Designing a minibinder against a YdhG-like protein

A loop tryptophan offers its broad ring at the binding site of this target, a YdhG-like domain-containing protein from Lapidilactobacillus. The site also includes a second tryptophan and strands lined with small and polar side chains.

Target sequence: MVKYENLPESLAAIPETKYAERIADFIKWVQAEFPNLQLRLAWNQPMFTDHGTFILGLSAAKNHMAIAAEDRAFTKFLPEIEAAGYPHTKQLFQIPWTATIDHDLLKRLIRFNIDDKADVTTVWR

Starting binder, 77 residues: EDVEEKLKEILKEVSDFITDDDDEDVIMFYVFASVIKKFGGRLSEEDLLKIVRMVKEFLDSKGVNMSLEEIREALTQ

Predicted structure:
Amino acid sequence: MVKYENLPESLAAIPETKYAERIADFIKWVQAEFPNLQLRLAWNQPMFTDHGTFILGLSAAKNHMAIAAEDRAFTKFLPEIEAAGYPHTKQLFQIPWTATIDHDLLKRLIRFNIDDKADVTTVWR
Amino acid sequence: EDVEEKLKEILKEVSDFITDDDDEDVIMFYVFASVIKKFGGRLSEEDLLKIVRMVKEFLDSKGVNMSLEEIREALTQ
């Protein structure tokens, strides 16, 4: 399996330039709103952590941006995820490239996860 | 404990959400993010081995070539 060393390599692998730009812009937005989060790669995809613990993961699929949130955060915000019209599994949700990113929802989800995992010292809870 | 049953449910749901056009990296994201979120980092060695083997079978069925060791590493990052 090819391993990417950094975010630019991960983004360059996204076939559609406009979707790569949308993910890059979203990452910049997350960094601006939450400057203490650290960005790394997991499974060649962008992952935000706080003091080493998982907060948010992203993947650019053909038709959507896939979002992985911590289980407690996902469960708490599921009604709003559904209200936004975002398709989901029991574990992940999708923001179609044709849909608007609900920045308020994502901001609240990320802040909840940071606060809820403040004492977590492992990548995964 | 029903790790095998829960994992089958997860992988079925992942299979419904990914397409033939999705890159290996996307497939890996769906699989590993879903599995790790469900089971966390508190797995016995016996349960981890079950998960690794079942994930290997799933990934092979989707054309994703990962070794058992690579899968174990991905699950324990």
């Amino acid at each position: 399996m090819v391993k990417y060393e950094n975010l630019p390599e991960s983004l360059a692998a996204i076939p559609e330039t406009k979707y790569a730009e949308r993910i890059a812009d979203f990452i910049k937005w997350v960094q601006a709103e939450f400057p203490n989060l650290q960005l790394r790669l997991a499974w060649n995809q962008p992952m935000f952590t706080d003091h080493g613990t998982f907060i948010l993961g992203l993947s650019a699929a053909k038709n959507h941006m896939a979002i992985a949130a911590e289980d407690r955060a996902f469960t708490k915000f599921l009604p709003e995820i559904e209200a936004a019209g975002y398709p989901h599994t029991k574990q992940l949700f999708q923001i179609p490239w044709t849909a608007t990113i609900d920045h308020d929802l994502l901001k609240r989800l990320i802040r909840f996860n940071i606060d809820d995992k403040a004492d977590v010292t492992t990548v995964w809870r | 404990e029903d790790v095998e049953e829960k994992l089958k449910e997860i992988l079925k749901e992942v299979s419904d959400f990914i397409t033939d056009d999705d890159d290996e990296d996307v497939i890996m994201f769906y699989v590993f993010a879903s599995v790790i979120k469900k089971f966390g980092g508190r797995l016995s060695e016996e349960d981890l081995l079950k998960i690794v083997r079942m994930v290997k079978e799933f990934l092979d069925s989707k054309g994703v070539n990962m070794s058992l060791e690579e899968i174990r590493e991905a699950l324990t990052q």

All structures and changes in binding here come from computation, not measurement. Each candidate is built on the baseline, the best design so far, and its swaps carry forward only if it does better. Residues belong to the binder unless marked as the target's.

1. Q: Would the Phe32→Glu variant be expected to bind more weakly than the baseline, or more strongly? A: Far more weakly, most likely. Phe32, in helix 2, rests against target Trp43, and with glutamate the complex cannot be modelled reliably. A charged group is probably a poor substitute for the ring.

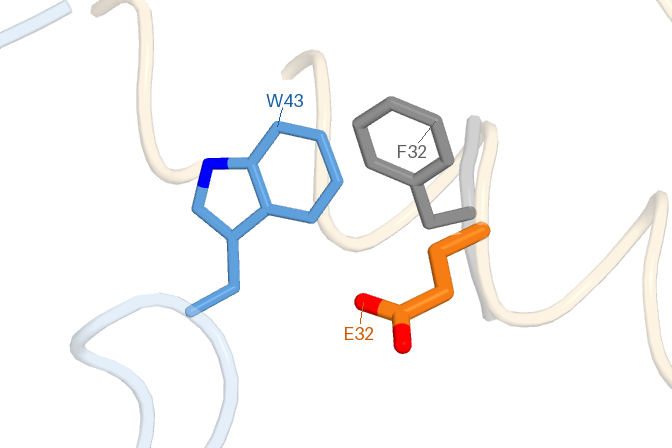
Phe32→Glu beside target Trp43, with the old side chain gray, the new one orange and the target blue. Throughout, dashed lines are the polar contacts of just the one model drawn; the text follows the consensus of the predictions, so the two can differ.

2. Q: Are Ala33→Ser, Ser34→Thr and Gly41→Val harmful or helpful to the modelled complex? A: Neither; roughly neutral. In helix 2, Ser33 keeps target Trp43 but loses target Leu92, and Thr34 only grazes target Gln91. The loop's Val41 settles against target Trp124, perhaps offsetting those losses.

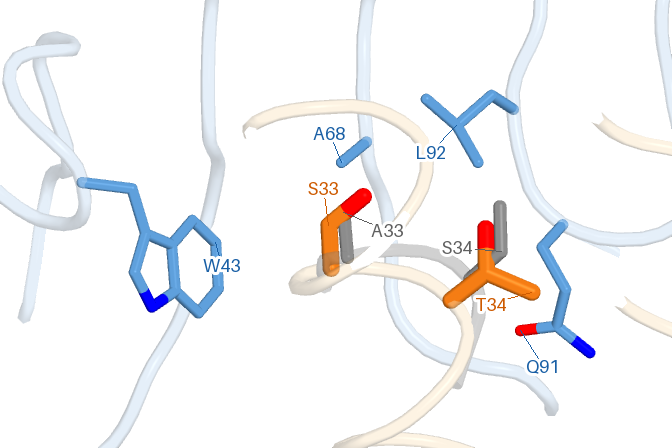
Ala33→Ser and Ser34→Thr near target Trp43, Gln91 and Leu92.

3. Q: Does Tyr30→Leu reduce predicted affinity? A: Yes, it seems to decrease. From helix 2, Tyr30 hydrogen-bonds to target His64 and Gln94 and lies against target Ala66 and Leu92. Leucine keeps only the last contact, presumably because it lacks both the reach and the hydroxyl.

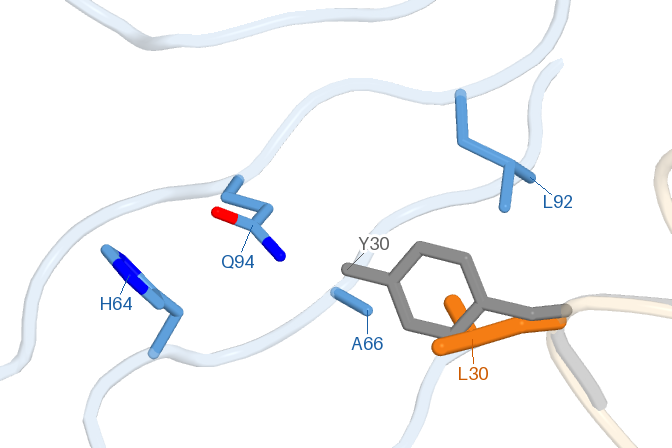
Tyr30→Leu among target His64, Ala66, Leu92 and Gln94.

4. Q: Would Met28→Asp make predicted binding weaker or stronger? A: Probably neither; roughly equal. Met28, in helix 2, touches target Met1 and Trp43, while aspartate merely brushes the former. The methionine's packing appears dispensable.

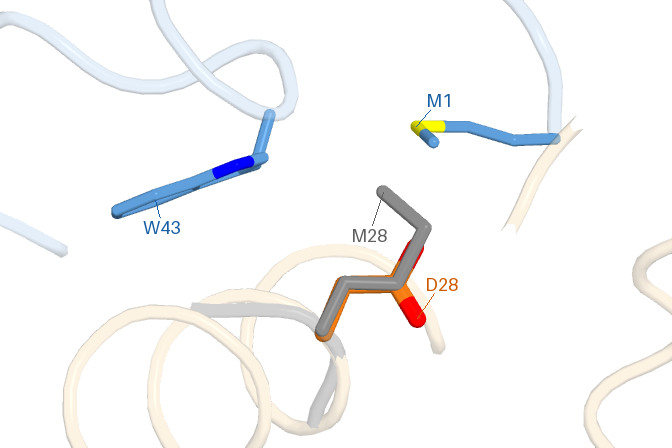
Met28→Asp near target Met1 and Trp43.

5. Q: Is Glu73→Leu predicted to harm or help the complex? A: Neither; it is about neutral. This helix 4 position makes no lasting target contact with either side chain, so the added hydrophobic surface probably has nothing to cover.

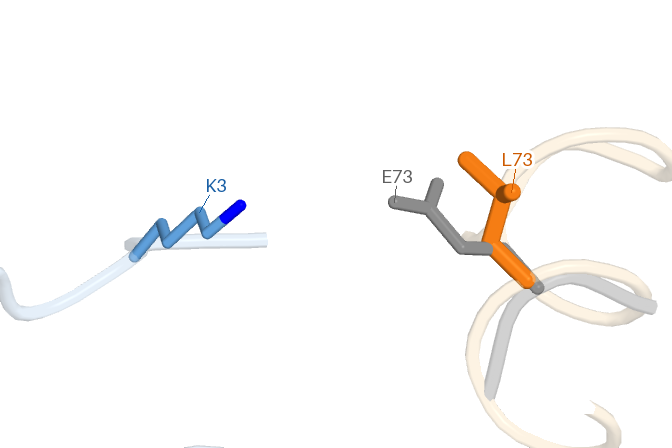
Glu73→Leu with target Lys3.

6. Q: Does Lys37→Ile lower computed affinity? A: No, it seems to increase. Lys37, in helix 2, hydrogen-bonds to the backbone of target Ala69 and Gln91. Isoleucine gives up those bonds and fits against target Glu70, Asp71 and Gln91. A nonpolar side chain may suit this spot because it avoids the cost of partly burying a charge. Ile37 joins the baseline.

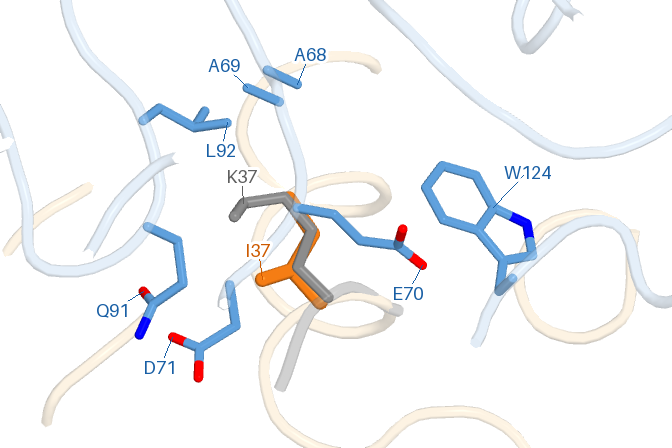
Lys37→Ile among target Ala69, Glu70, Asp71 and Gln91.

7. Q: Would a variant with Asp22→Ser, Val26→Leu and Ala33→Tyr bind more weakly or more strongly? A: More weakly, by prediction. Loop residue 22 loses its faint contacts, and Leu26 in helix 2 still meets target Ala61. Tyr33 reaches beyond target Trp43 to target Ala68, Leu92 and Trp124 and adds hydrogen bonds to the target's backbone. These richer contacts do not explain the decline, though crowding is possible.

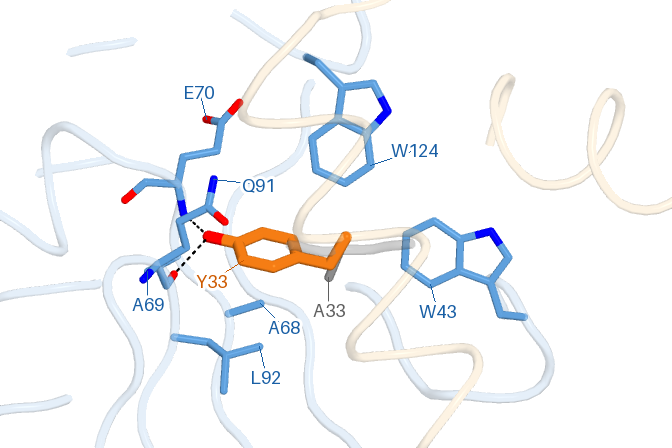
Ala33→Tyr among target Trp43, Glu70, Gln91, Leu92 and Trp124.

8. Q: Are Val26→Leu, Phe29→Val and Tyr30→Phe harmful or helpful in the model? A: Very harmful. Phe29, in helix 2, spans target Trp43, Gln45, Gly57, Leu58, Ser59, Ala66 and Ala68, where small side chains seem to leave room for a ring. Valine reaches only target Gln45. Phe30 also forfeits the tyrosine's hydrogen bonds, while Leu26 stays on target Ala61. Either loss could contribute.

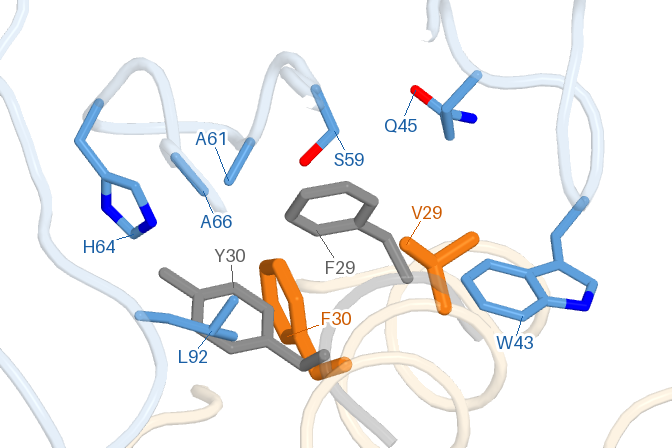
Phe29→Val and Tyr30→Phe near target Gln45, Ser59, His64 and Leu92.

9. Q: Do Phe17→Leu, Ile36→Arg and Gly41→Asn reduce predicted affinity? A: No, it appears to rise. Leu17, in helix 1, keeps target His88, Thr89 and Gln94 but releases target Pro87. Arg36, in helix 2, lies against both target tryptophans, as isoleucine did. Where glycine had no stable contact, Asn41 hydrogen-bonds to target Thr122 and the backbone of target Trp124 and Arg125. That anchor may explain the gain, but it is not tested alone. All three swaps carry forward.

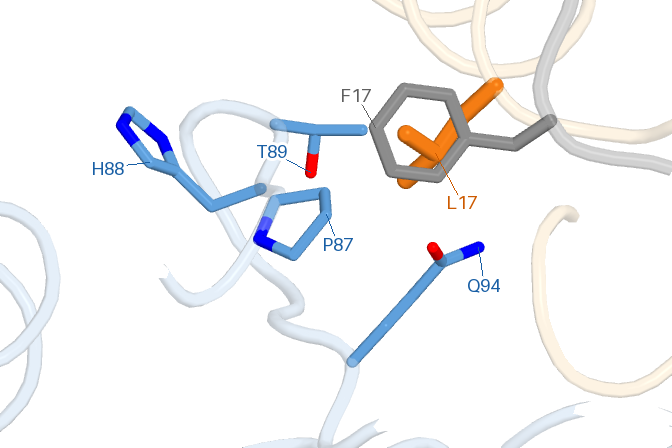
Phe17→Leu beside target Pro87, His88, Thr89 and Gln94.

10. Q: Would Asp23→Thr with Met28→Thr weaken or strengthen modelled binding? A: Strengthen it, most likely. Loop position 23, previously unengaged, now meets target Pro15, and Thr28 stays on target Met1. Nearby, Asp22 gains a hydrogen bond to the backbone of target Lys62, and Asp25 one to target Tyr4. This region may sit better, although helix 1 loses some contacts. Both threonines enter the baseline.

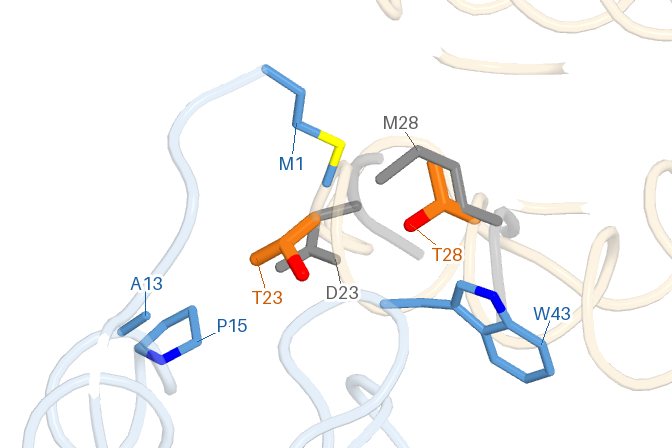
Asp23→Thr and Met28→Thr near target Met1, Pro15 and Trp43.

11. Q: Are Val26→Thr, Arg42→Glu and Glu70→Trp expected to harm or help the complex? A: To harm it. Residue 26 shifts from target Ala61 to target Ser59, and loop residue 42 loses a glancing contact with target Arg125. In helix 4, Trp70 trades a hydrogen bond to the backbone of target Met1 for packing across target Met1, Val2, Lys3 and Asn44. No single swap can be blamed.

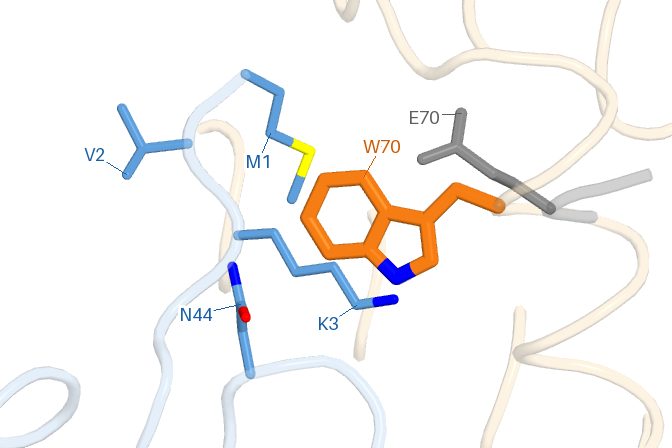
Glu70→Trp beside target Met1, Val2, Lys3 and Asn44.

12. Q: Does Thr28→Lys reduce computed affinity? A: Yes, it seems to fall. Both side chains touch target Met1, but Asp22 loses its bond to target Lys62 and Asp25 its packing against target Tyr4. Since methionine and aspartate fared alike here, the positive charge may be the problem.

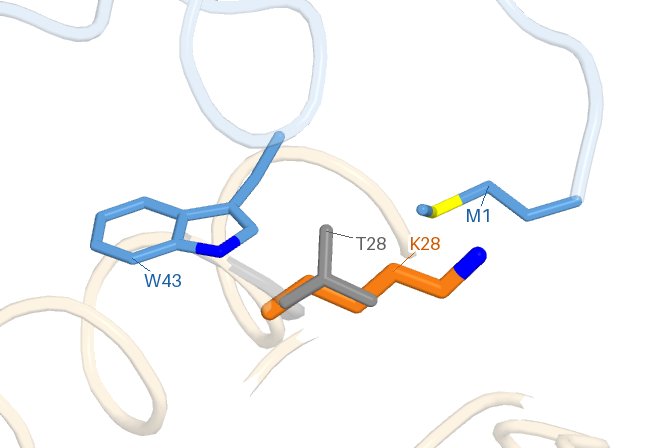
Thr28→Lys near target Met1 and Trp43.

13. Q: Would the Glu24→Asn, Asp25→Thr variant bind more weakly or more strongly? A: Far more weakly, the prediction suggests. Both sit in helix 2. Glu24 only skims target Met1, so it has little contact to lose. Asp25 hydrogen-bonds to target Tyr4, whereas threonine lies against target Gln45 instead, making that swap the likelier cause.

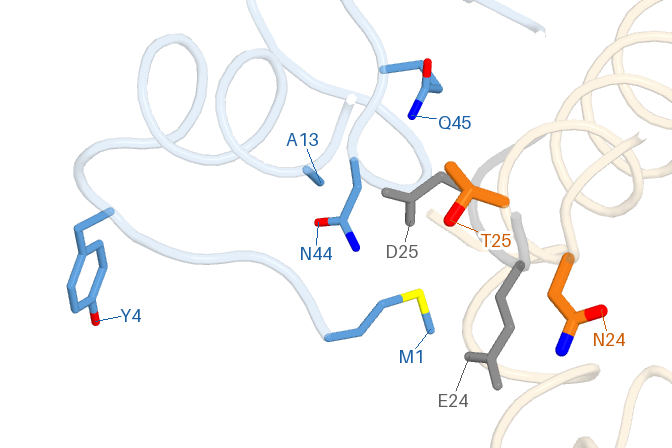
Glu24→Asn and Asp25→Thr near target Met1, Tyr4 and Gln45.

14. Q: Are Phe32→Leu, Asn41→Met and Ala74→Glu harmful or helpful to the predicted complex? A: Very harmful. Leu32 still meets target Trp43, but without a ring. Met41 touches target Trp124 but loses the hydrogen bond to its backbone. In helix 4, Ala74 bonds through its own backbone to target Trp43; Glu74 also bonds to that tryptophan and adds a salt bridge to target Lys3. That bridge apparently cannot offset the other changes.

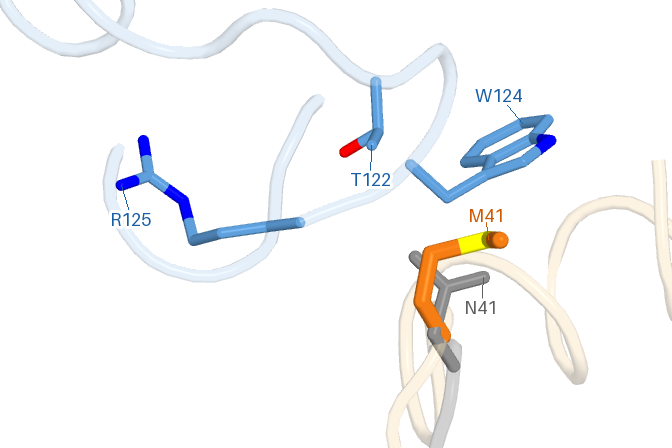
Asn41→Met beside target Thr122, Trp124 and Arg125.

15. Q: Does Asn65→Leu lower modelled affinity? A: Yes, it appears to drop. This loop asparagine hardly reaches target Met1, and leucine has no lasting partner, so direct contacts explain little. Asparagine may support a loop shape that leucine adopts less easily.

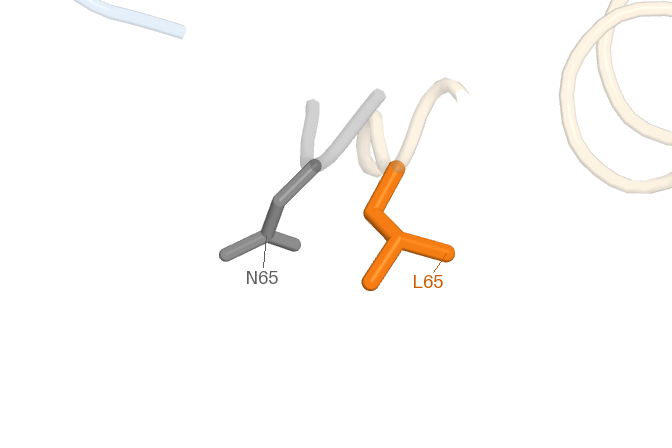
Asn65→Leu, with no target residue close enough to draw.

16. Q: Would Ile10→Val, Glu24→Ser and Ala74→Ile leave predicted binding weaker or stronger? A: Much weaker, most likely. Residue 10, in helix 1, grazes target Gln91 either way, and residue 24 loses only a faint contact. Ile74 presses against target Trp43 without alanine's backbone hydrogen bond. Bulk here may disturb the fit, though the swap is not isolated.

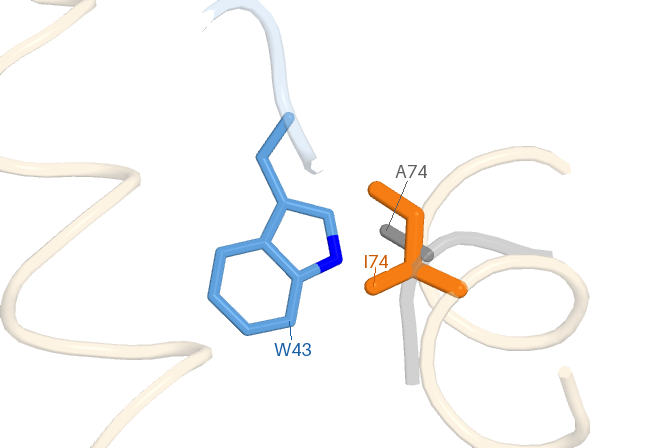
Ala74→Ile beside target Trp43.

17. Q: Is Asp25→Ile harmful or helpful to the computed complex? A: Very harmful. No dependable bound arrangement emerges, so the new contacts are unknown. Isoleucine's side chain cannot hydrogen-bond to target Tyr4, and together with the threonine result this suggests that the carboxylate matters.

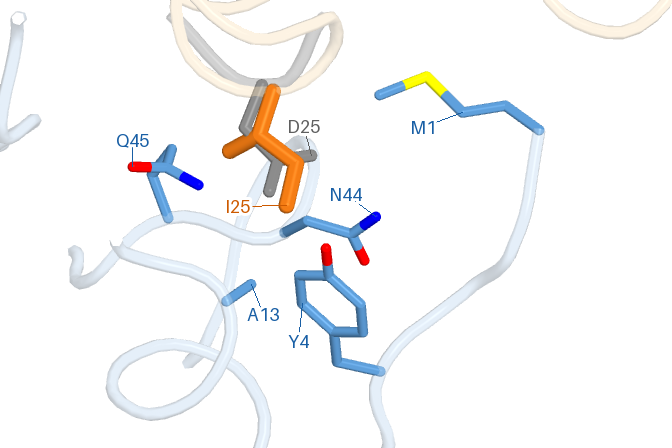
Asp25→Ile laid onto the earlier design's pose, near target Tyr4, Asn44 and Gln45.

18. Q: Do Ile10→Val, Tyr30→Lys and Asn65→Asp reduce predicted affinity? A: Yes, it seems to decrease. Lys30 keeps hydrogen bonds to target His64 and Gln94 but loses the ring's packing against target His64 and Ala66. Val10 remains marginal, and Asp65 loses a light touch on target Met1. Hydrogen bonds alone may not replace tyrosine, although losing Asn65 could also contribute.

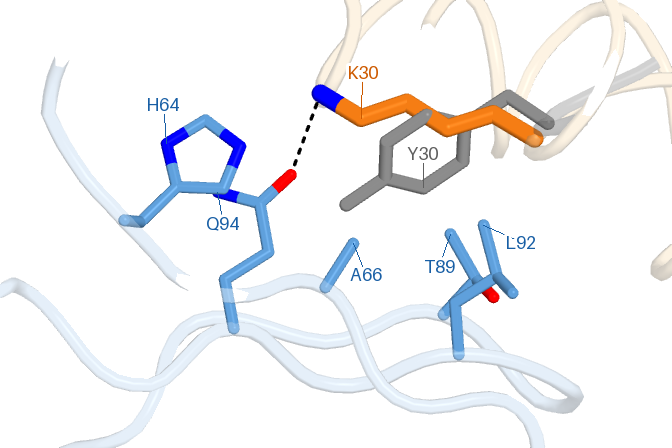
Tyr30→Lys among target His64, Ala66, Leu92 and Gln94.

The best design is candidate 10, which is predicted to bind far better than the start. It carries Phe17→Leu, Asp23→Thr, Met28→Thr, Ile36→Arg, Lys37→Ile and Gly41→Asn.

Final sequence: EDVEEKLKEILKEVSDLITDDDTEDVITFYVFASVRIKFGNRLSEEDLLKIVRMVKEFLDSKGVNMSLEEIREALTQ

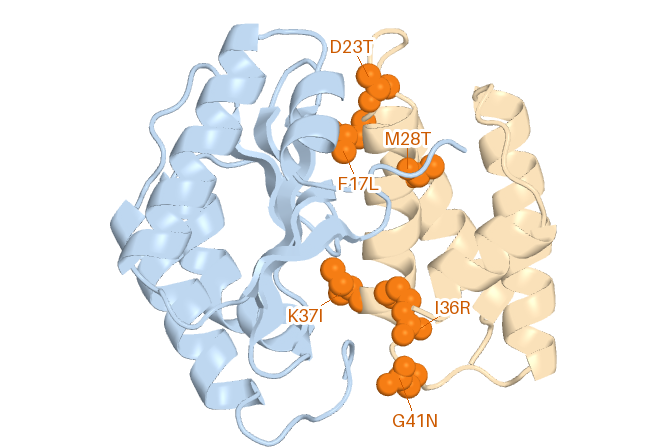
The final complex, with the target pale blue, the binder pale orange and side chains that differ from the start as orange spheres.

The predictions favor an interface carried by helix 2: aspartate at 25 for target Tyr4, tyrosine at 30 for target His64 and Gln94, and phenylalanine at 32 for target Trp43. At 37, nonpolar isoleucine is preferred to lysine. Combined swaps give less certain support to a ring at 29 over the target's strands, asparagine at 41 bonding to the backbone of target Trp124, threonine at 23 against target Pro15, and small residues at 33 and 74.

They disfavor glutamate at 32, lysine at 28, isoleucine at 25 and leucine at 30 or 65. Extra contacts alone do not ensure a better prediction, so a swap is best judged by what it displaces as well as by what it adds.